# Side-chain replacements in a minibinder against a NUDIX hydrolase

Target, a NUDIX hydrolase: MKPQLILIAGPYRSGTNGNPDRIADNLLRLERAAWAVYQRGHMPMIAEWVSLPLARMAGSVGIGDAVSEAFLYPVAHRMIQQCDSILRIDGESKGADADVNAARELGLPVYYCVDDIPAAAARSCSIE

Starting minibinder: REELFRFIRGLDPRDYSIEELEEILRAVIDLIEELYITDPNGEEYAFAVRVQDEIVAEIARRRN

Predicted starting complex, target first:
Amino acid sequence: MKPQLILIAGPYRSGTNGNPDRIADNLLRLERAAWAVYQRGHMPMIAEWVSLPLARMAGSVGIGDAVSEAFLYPVAHRMIQQCDSILRIDGESKGADADVNAARELGLPVYYCVDDIPAAAARSCSIE
Amino acid sequence: REELFRFIRGLDPRDYSIEELEEILRAVIDLIEELYITDPNGEEYAFAVRVQDEIVAEIARRRN
Repeated sequence: MKPQLILIAGPYRSGTNGNPDRIADNLLRLERAAWAVYQRGHMPMIAEWVSLPLARMAGSVGIGDAVSEAFLYPVAHRMIQQCDSILRIDGESKGADADVNAARELGLPVYYCVDDIPAAAARSCSIE
Repeated sequence: REELFRFIRGLDPRDYSIEELEEILRAVIDLIEELYITDPNGEEYAFAVRVQDEIVAEIARRRN
């Protein structure tokens, strides 16, 4: 299959009670899934890779302030419009469930395991 | 819900303190979350996001 842009959806603040170490653990789980997606020849995206720097530039003074939370849904929503599919990793998250729903409304494939994602073949050179 | 939409329709963020803007922003975030779950491609979602962006820009202007 052609290389795809794949959103990785899963818990970020969910289940953490704001604990920075548990938030960091959630981000690491997202990034491990992203690494596996990259190794299959696709481009992974995590909304927090974009929303957190944007919040900092908009004057966020810390994790959990209103400015930082303001970017979470709109960045993910805008990003999904450009993605080819979504990978939903394990864990309770209303935000991740909403990401999946938005992707389904666009008709995007939804994967629940990296192993279900076809590897990107380097066959884009079948031009003859 | 209708009361919040009426309130934000005429909102000028310059009229409010930072503390008031953060309170309004949290209400708008909750509205956006609900709309994202139910109708993310609707005009209400798009409008709420525009209002959120205006509030965030004013907060950023005062902090930078």

Every structure and every effect on binding described here is predicted by computation, not measured.

1. What happens when R26W puts tryptophan in the binder's second helix? Prediction: The modelled interface improves. Arg26 packs only against the target's Ala66, whereas Trp26 also lies against Asp65 and Glu69. The broad indole ring probably covers this patch better than a flexible arginine does. This candidate becomes the parent sequence, the design on which further replacements are made.

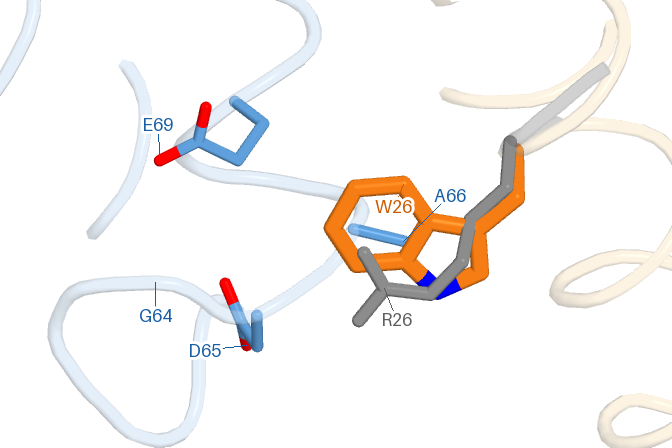
R26W, with the old side chain in gray, the new one in orange, and target residues Gly64, Asp65, Ala66 and Glu69 in blue. Throughout, dashed lines are the polar contacts of just the one model drawn; the discussion ignores those that don't recur across predictions.

2. How does the binder respond to I29A, one turn along the same helix? Prediction: The modelled interface deteriorates. Ile29 rests on the target's Ala66, Glu69 and Ala70, but Ala29 makes no lasting contact. A methyl group appears too short to bridge the gap, and the parent sequence keeps isoleucine.

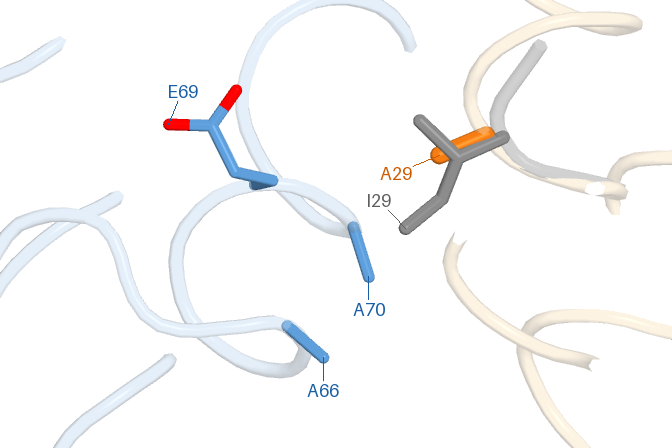
I29A beside target residues Ala66, Glu69 and Ala70.

3. What follows from Q52N, which shortens an amide side chain in the binder's third helix? Prediction: The modelled interface improves greatly. Both residues hydrogen-bond to the backbone of the target's Ala70, although Asn52 gives up glutamine's packing there. Elsewhere, binder Glu22 gains contact with target Ala66. The shorter side chain may let the binder settle closer, but the contacts do not fully explain so large a gain. Asn52 joins Trp26 in the parent sequence.

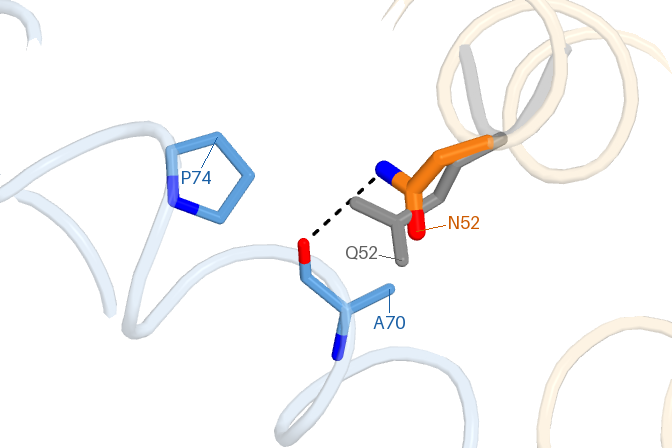
Q52N with target residues Ala70 and Pro74.

4. Does trimming one carbon with I29V make a difference? Prediction: The modelled interface is essentially unchanged. Val29 keeps the target's Glu69 and Ala70 but loses Ala66, while binder Leu25 and Ile32 pick up target Val67 and Pro74, respectively. A branched hydrophobic residue seems sufficient here, perhaps with help from these neighbours. Ile29 stays.

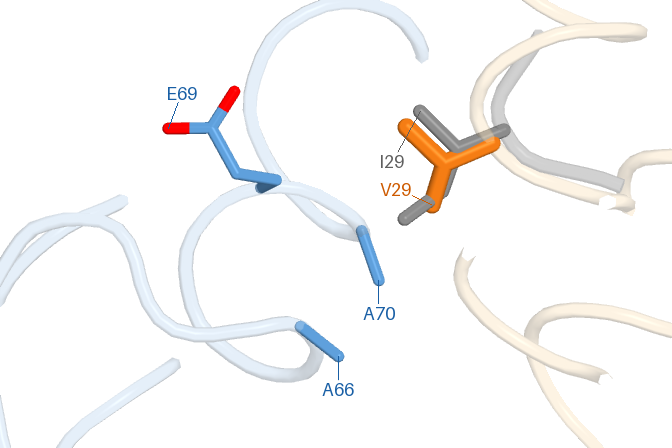
I29V near target residues Ala66, Glu69 and Ala70.

5. What does N64Y do in the loop that ends the binder? Prediction: It makes the modelled interface deteriorate. Asn64 only grazes the target's Met57, whereas Tyr64 packs against it and hydrogen-bonds to its backbone. These added contacts do not explain the result, and the replacement is dropped.

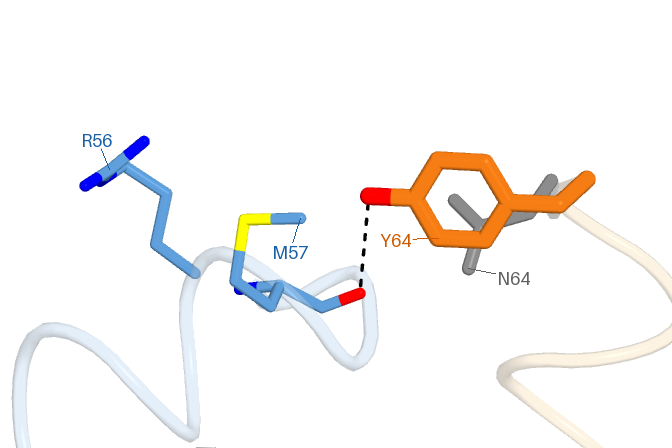
N64Y alongside target residues Arg56 and Met57.

6. What if Y36F removes a hydroxyl from the binder's second helix? Prediction: The modelled interface deteriorates. Phe36 preserves tyrosine's packing against the target's Tyr73, His77, Ala98 and Asp99, but cannot hydrogen-bond to Asp99. Since the ring keeps its partners, the bond between hydroxyl and carboxylate is probably what is missed. Tyr36 is retained.

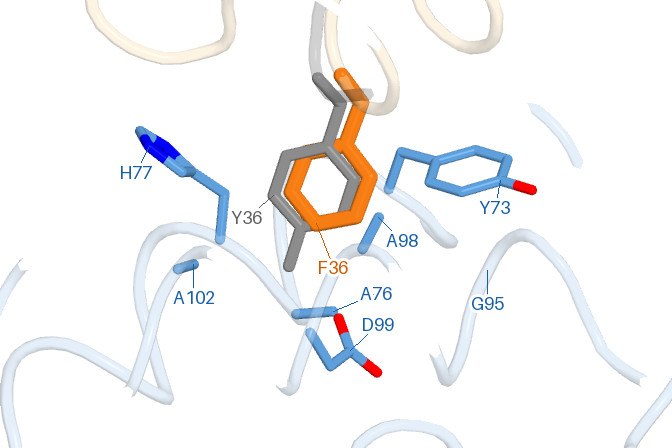
Y36F among target residues including Tyr73, His77, Ala98 and Asp99.

7. How does a candidate with L25H, early in the second helix, fare? Prediction: Its modelled interface deteriorates sharply. Leu25 touches the target's Ala66 and Ala70, while His25 reaches only Ala66. Binder Glu22 also loses target Ala66, although binder Ile32 gains target Pro74. A polar ring is probably a poor substitute for leucine against alanine methyl groups, and Leu25 remains.

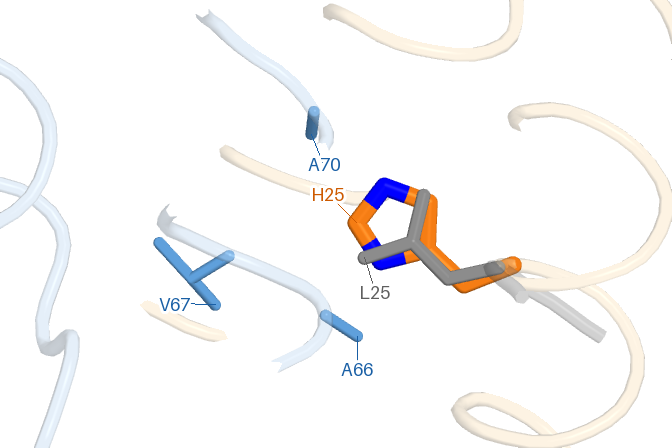
L25H facing target residues Ala66, Val67 and Ala70.

8. What comes of W26R, which restores the original arginine now that the binder carries Asn52? Prediction: The modelled interface deteriorates. Arg26 holds on to the target's Ala66 but loses tryptophan's packing with Asp65 and Glu69. Although those residues are acidic, covering them with a ring appears more useful than placing a positive charge nearby. The parent sequence keeps Trp26.

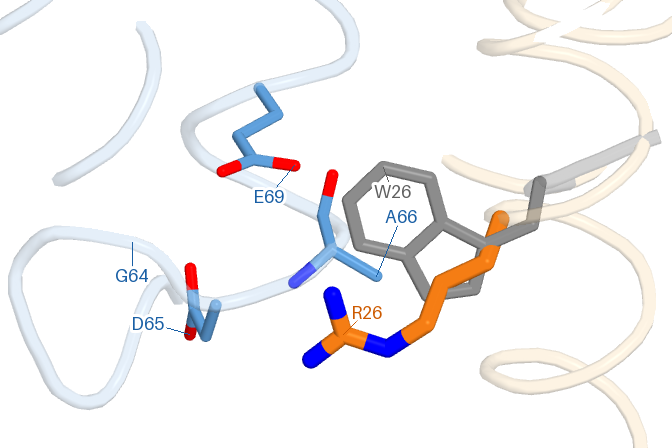
W26R with target residues Gly64, Asp65, Ala66 and Glu69.

9. How does I29A behave in the present parent sequence? Prediction: There is a large deterioration in the modelled interface. Isoleucine's packing against the target's Ala66, Glu69 and Ala70 dwindles to a faint touch on Glu69, and binder Asn41 loses its hydrogen bond to target His77. Binder Leu25, Ile32 and Pro40 gain contacts with target Val67, Pro74 and His77, respectively, but these apparently cannot make up for the missing bulk. The candidate is set aside.

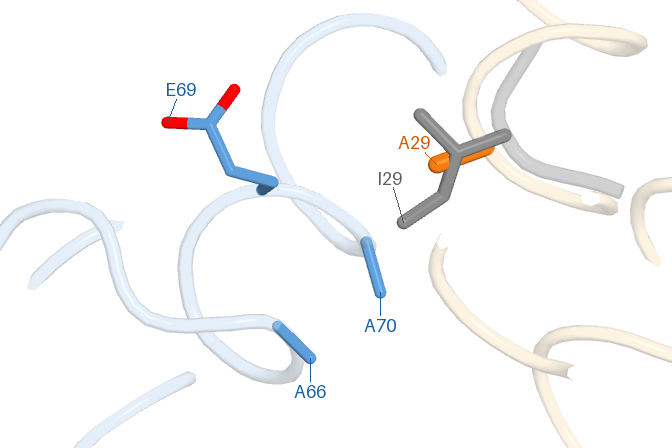
I29A opposite target residues Ala66, Glu69 and Ala70.

10. What is the effect of a larger aromatic ring, through Y36W? Prediction: The modelled interface deteriorates. Trp36 keeps tyrosine's packing partners and a hydrogen bond to the target's Asp99, and adds target Ala102. However, the bond from binder Asn41 to target His77 disappears. The bulkier ring may disturb the neighbouring loop, so bonding to Asp99 does not seem enough by itself. Tyr36 stays.

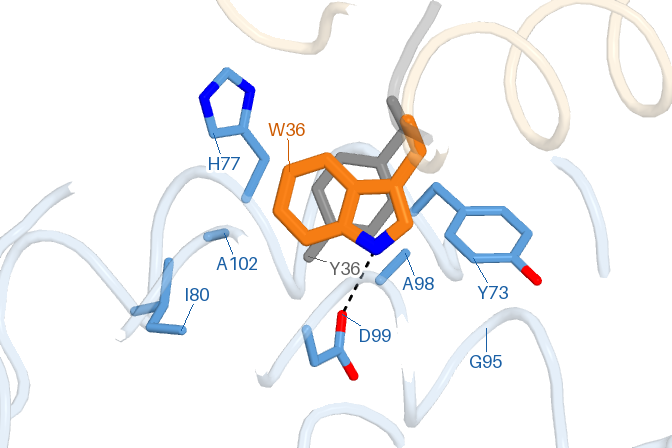
Y36W amid target residues including Tyr73, His77, Asp99 and Ala102.

11. And what of a small branched side chain there, through Y36V? Prediction: This modelled interface also deteriorates. Val36 still meets the target's Tyr73, His77 and Ala98, but neither packs against nor bonds to Asp99. Binder Asn41 loses its bond to target His77, and binder Glu22 comes close to the similarly charged target Asp65. Valine probably lacks both the reach and the polar tip this site favors, and it is not adopted.

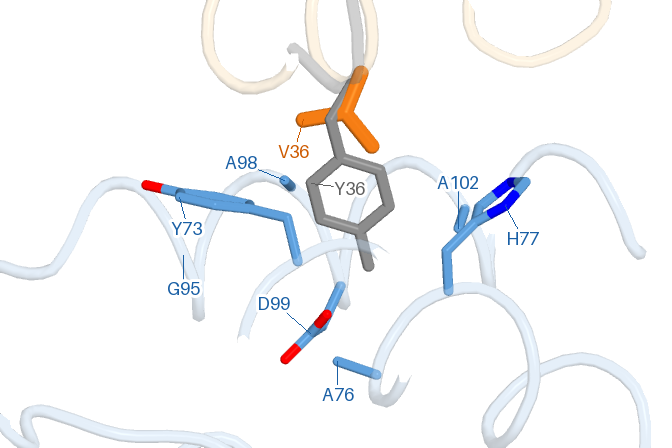
Y36V with target residues including Tyr73, His77, Ala98 and Asp99.

12. What happens when I32R brings a long, charged side chain into the second helix? Prediction: The modelled interface deteriorates severely. Ile32 hardly reaches the target's Tyr73, whereas Arg32 hydrogen-bonds to the backbone of target Glu69 and Ala70 and packs against Ala70 and Pro74. Binder Ile37 also gains target Lys94. Yet binder Glu33 loses its hydrogen bond to target Tyr73 and sits near the negative charge of target Glu69. That disruption may outweigh the new contacts, and Ile32 is kept.

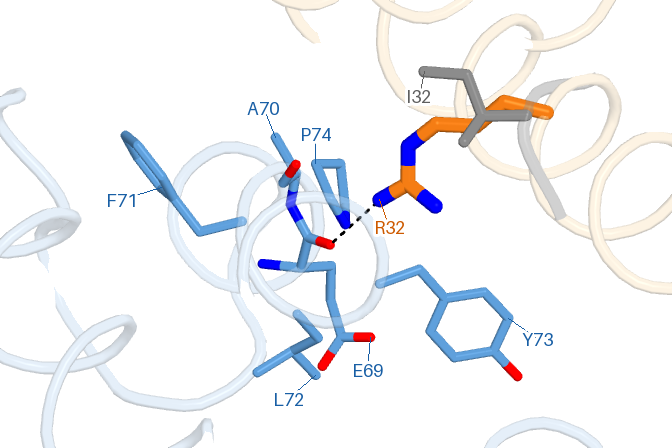
I32R beside the target stretch from Glu69 to Pro74.

13. Does A60F, late in the binder's third helix, alter the fit? Prediction: Yes, the modelled interface deteriorates. Ala60 sits against the target's Ala58, and Phe60 extends this contact to Met57. Meanwhile, binder Arg63 stops packing against target Gly59, which suggests that the ring displaces the end of the helix. The parent sequence retains Ala60.

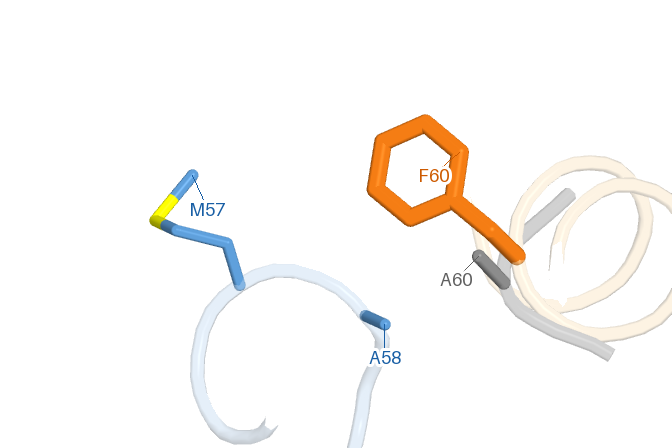
A60F next to target residues Met57 and Ala58.

14. How does leucine compare with tyrosine in Y36L? Prediction: With leucine, the modelled interface deteriorates. Leu36 keeps the target's Tyr73, His77 and Ala98 but loses both packing and hydrogen bonding with Asp99. Binder Ile29 also slips off target Ala66, and binder Asn41 no longer bonds to target His77. Hydrophobic bulk alone seems unable to do tyrosine's job, and Tyr36 remains.

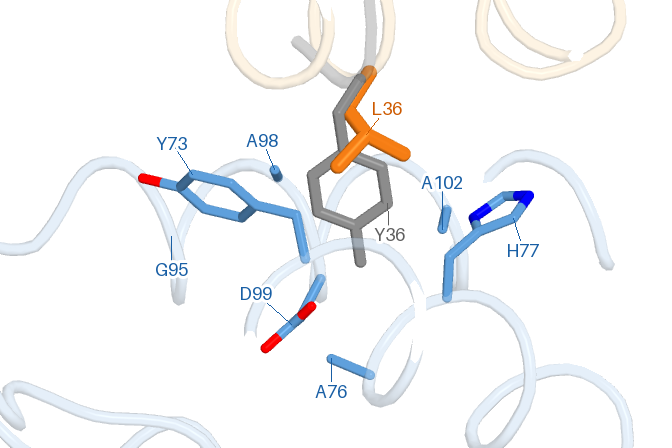
Y36L near target residues including Tyr73, His77, Ala98 and Asp99.

15. What results when L25D places an acid in the second helix? Prediction: The modelled interface deteriorates markedly. Where Leu25 packs against the target's Ala66 and Ala70, Asp25 merely brushes them. Aspartate is shorter, and its charge is probably costly to hold against a nonpolar patch. The replacement is discarded.

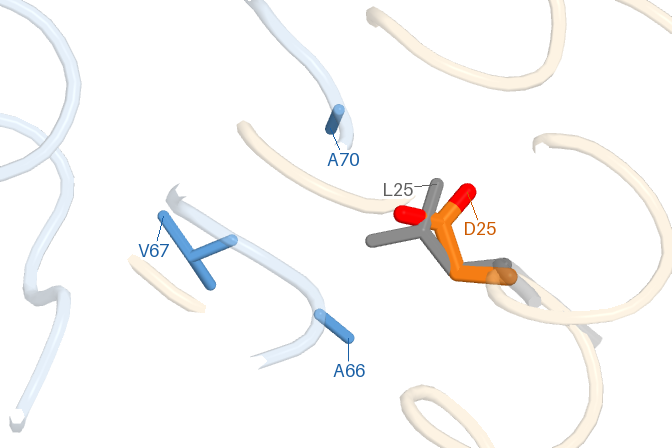
L25D with target residues Ala66, Val67 and Ala70.

16. What does an aromatic side chain do at the same position, in L25Y? Prediction: The modelled interface deteriorates greatly. This candidate cannot be placed reliably on the target, so there are no new contacts to compare with leucine's packing on target Ala66 and Ala70. Tyrosine may be too bulky for the space, though that is conjecture. Leu25 stays.

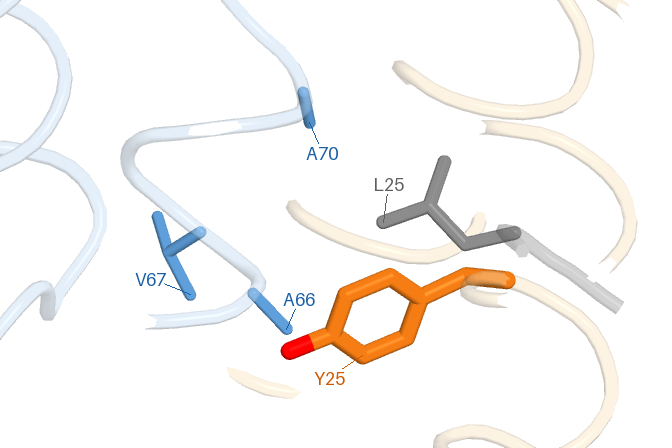
L25Y and target residues Ala66, Val67 and Ala70.

17. How does N41H play out in the loop between the binder's second and third helices? Prediction: The modelled interface holds about steady. Asn41 hydrogen-bonds to the target's His77 and Glu105. His41 keeps the bond to His77, bonds to the backbone of target Ala102, and packs against target Glu105 and Leu106. These gains may simply balance the lost bond to Glu105, and the parent sequence is unchanged.

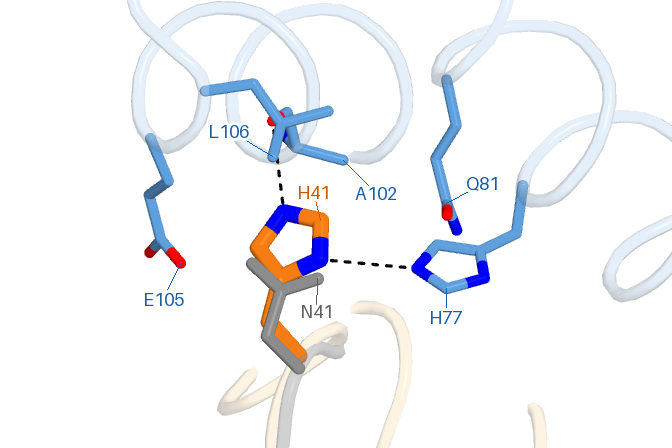
N41H among target residues His77, Gln81, Ala102, Glu105 and Leu106.

18. What if that loop position takes a nonpolar ring, through N41F? Prediction: The modelled interface improves. Phe41 gives up asparagine's hydrogen bonds and instead lies against the target's His77, Gln81, Ala102, Glu105 and Leu106. Burying this surface is plausibly worth more than polar bonds that must compete with water. Phe41 is carried forward.

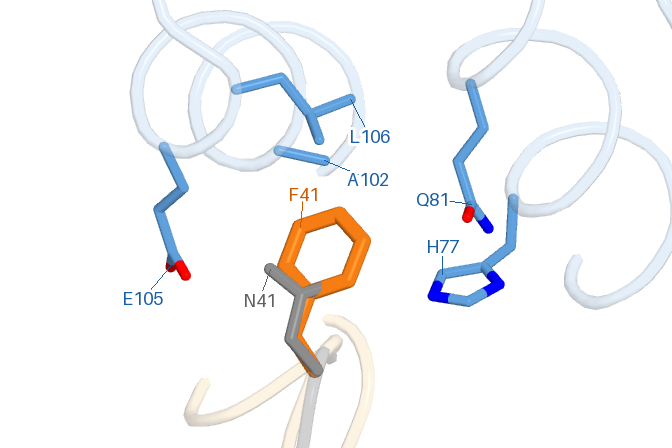
N41F among target residues His77, Gln81, Ala102, Glu105 and Leu106.

The best design overall combines R26W, Q52N and N41F. Its modelled interface is greatly improved over the starting one and is predicted with confidence.

Final minibinder: REELFRFIRGLDPRDYSIEELEEILWAVIDLIEELYITDPFGEEYAFAVRVNDEIVAEIARRRN

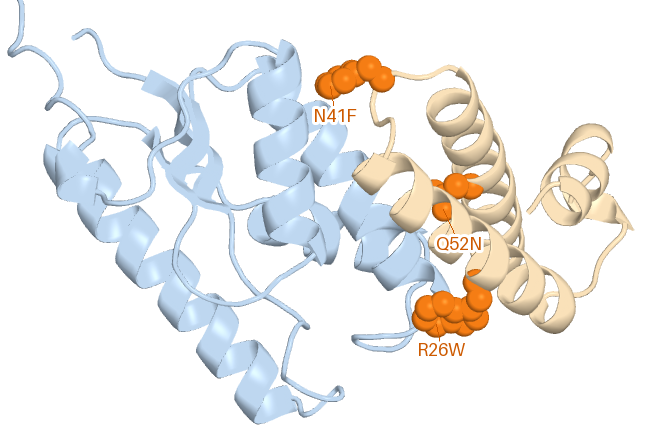
The whole final complex, with the target in pale blue, the binder in pale orange, and the side chains that differ from the start as orange spheres.

On the target patch around Ala66, Glu69 and Ala70, the predictions favor closely fitted hydrophobic side chains from the binder's second helix: leucine at 25, tryptophan at 26, and isoleucine or valine at 29. From the third helix, they prefer asparagine to glutamine at 52 for bonding to the backbone of target Ala70.

Around the target's His77, they favor tyrosine at binder position 36, which supplies both a ring and a hydrogen bond to target Asp99, and phenylalanine at 41, which reaches target Ala102 and Leu106. The bond from binder Glu33 to target Tyr73 also looks worth preserving, although the evidence is indirect.

In the binder, the predictions argue against histidine, aspartate or tyrosine at 25, arginine at 26, alanine at 29, and phenylalanine, tryptophan, valine or leucine at 36. They also disfavor arginine at 32, phenylalanine at 60 and tyrosine at 64, even though each adds contacts of its own, so a new contact is best judged together with what happens across the rest of the modelled interface.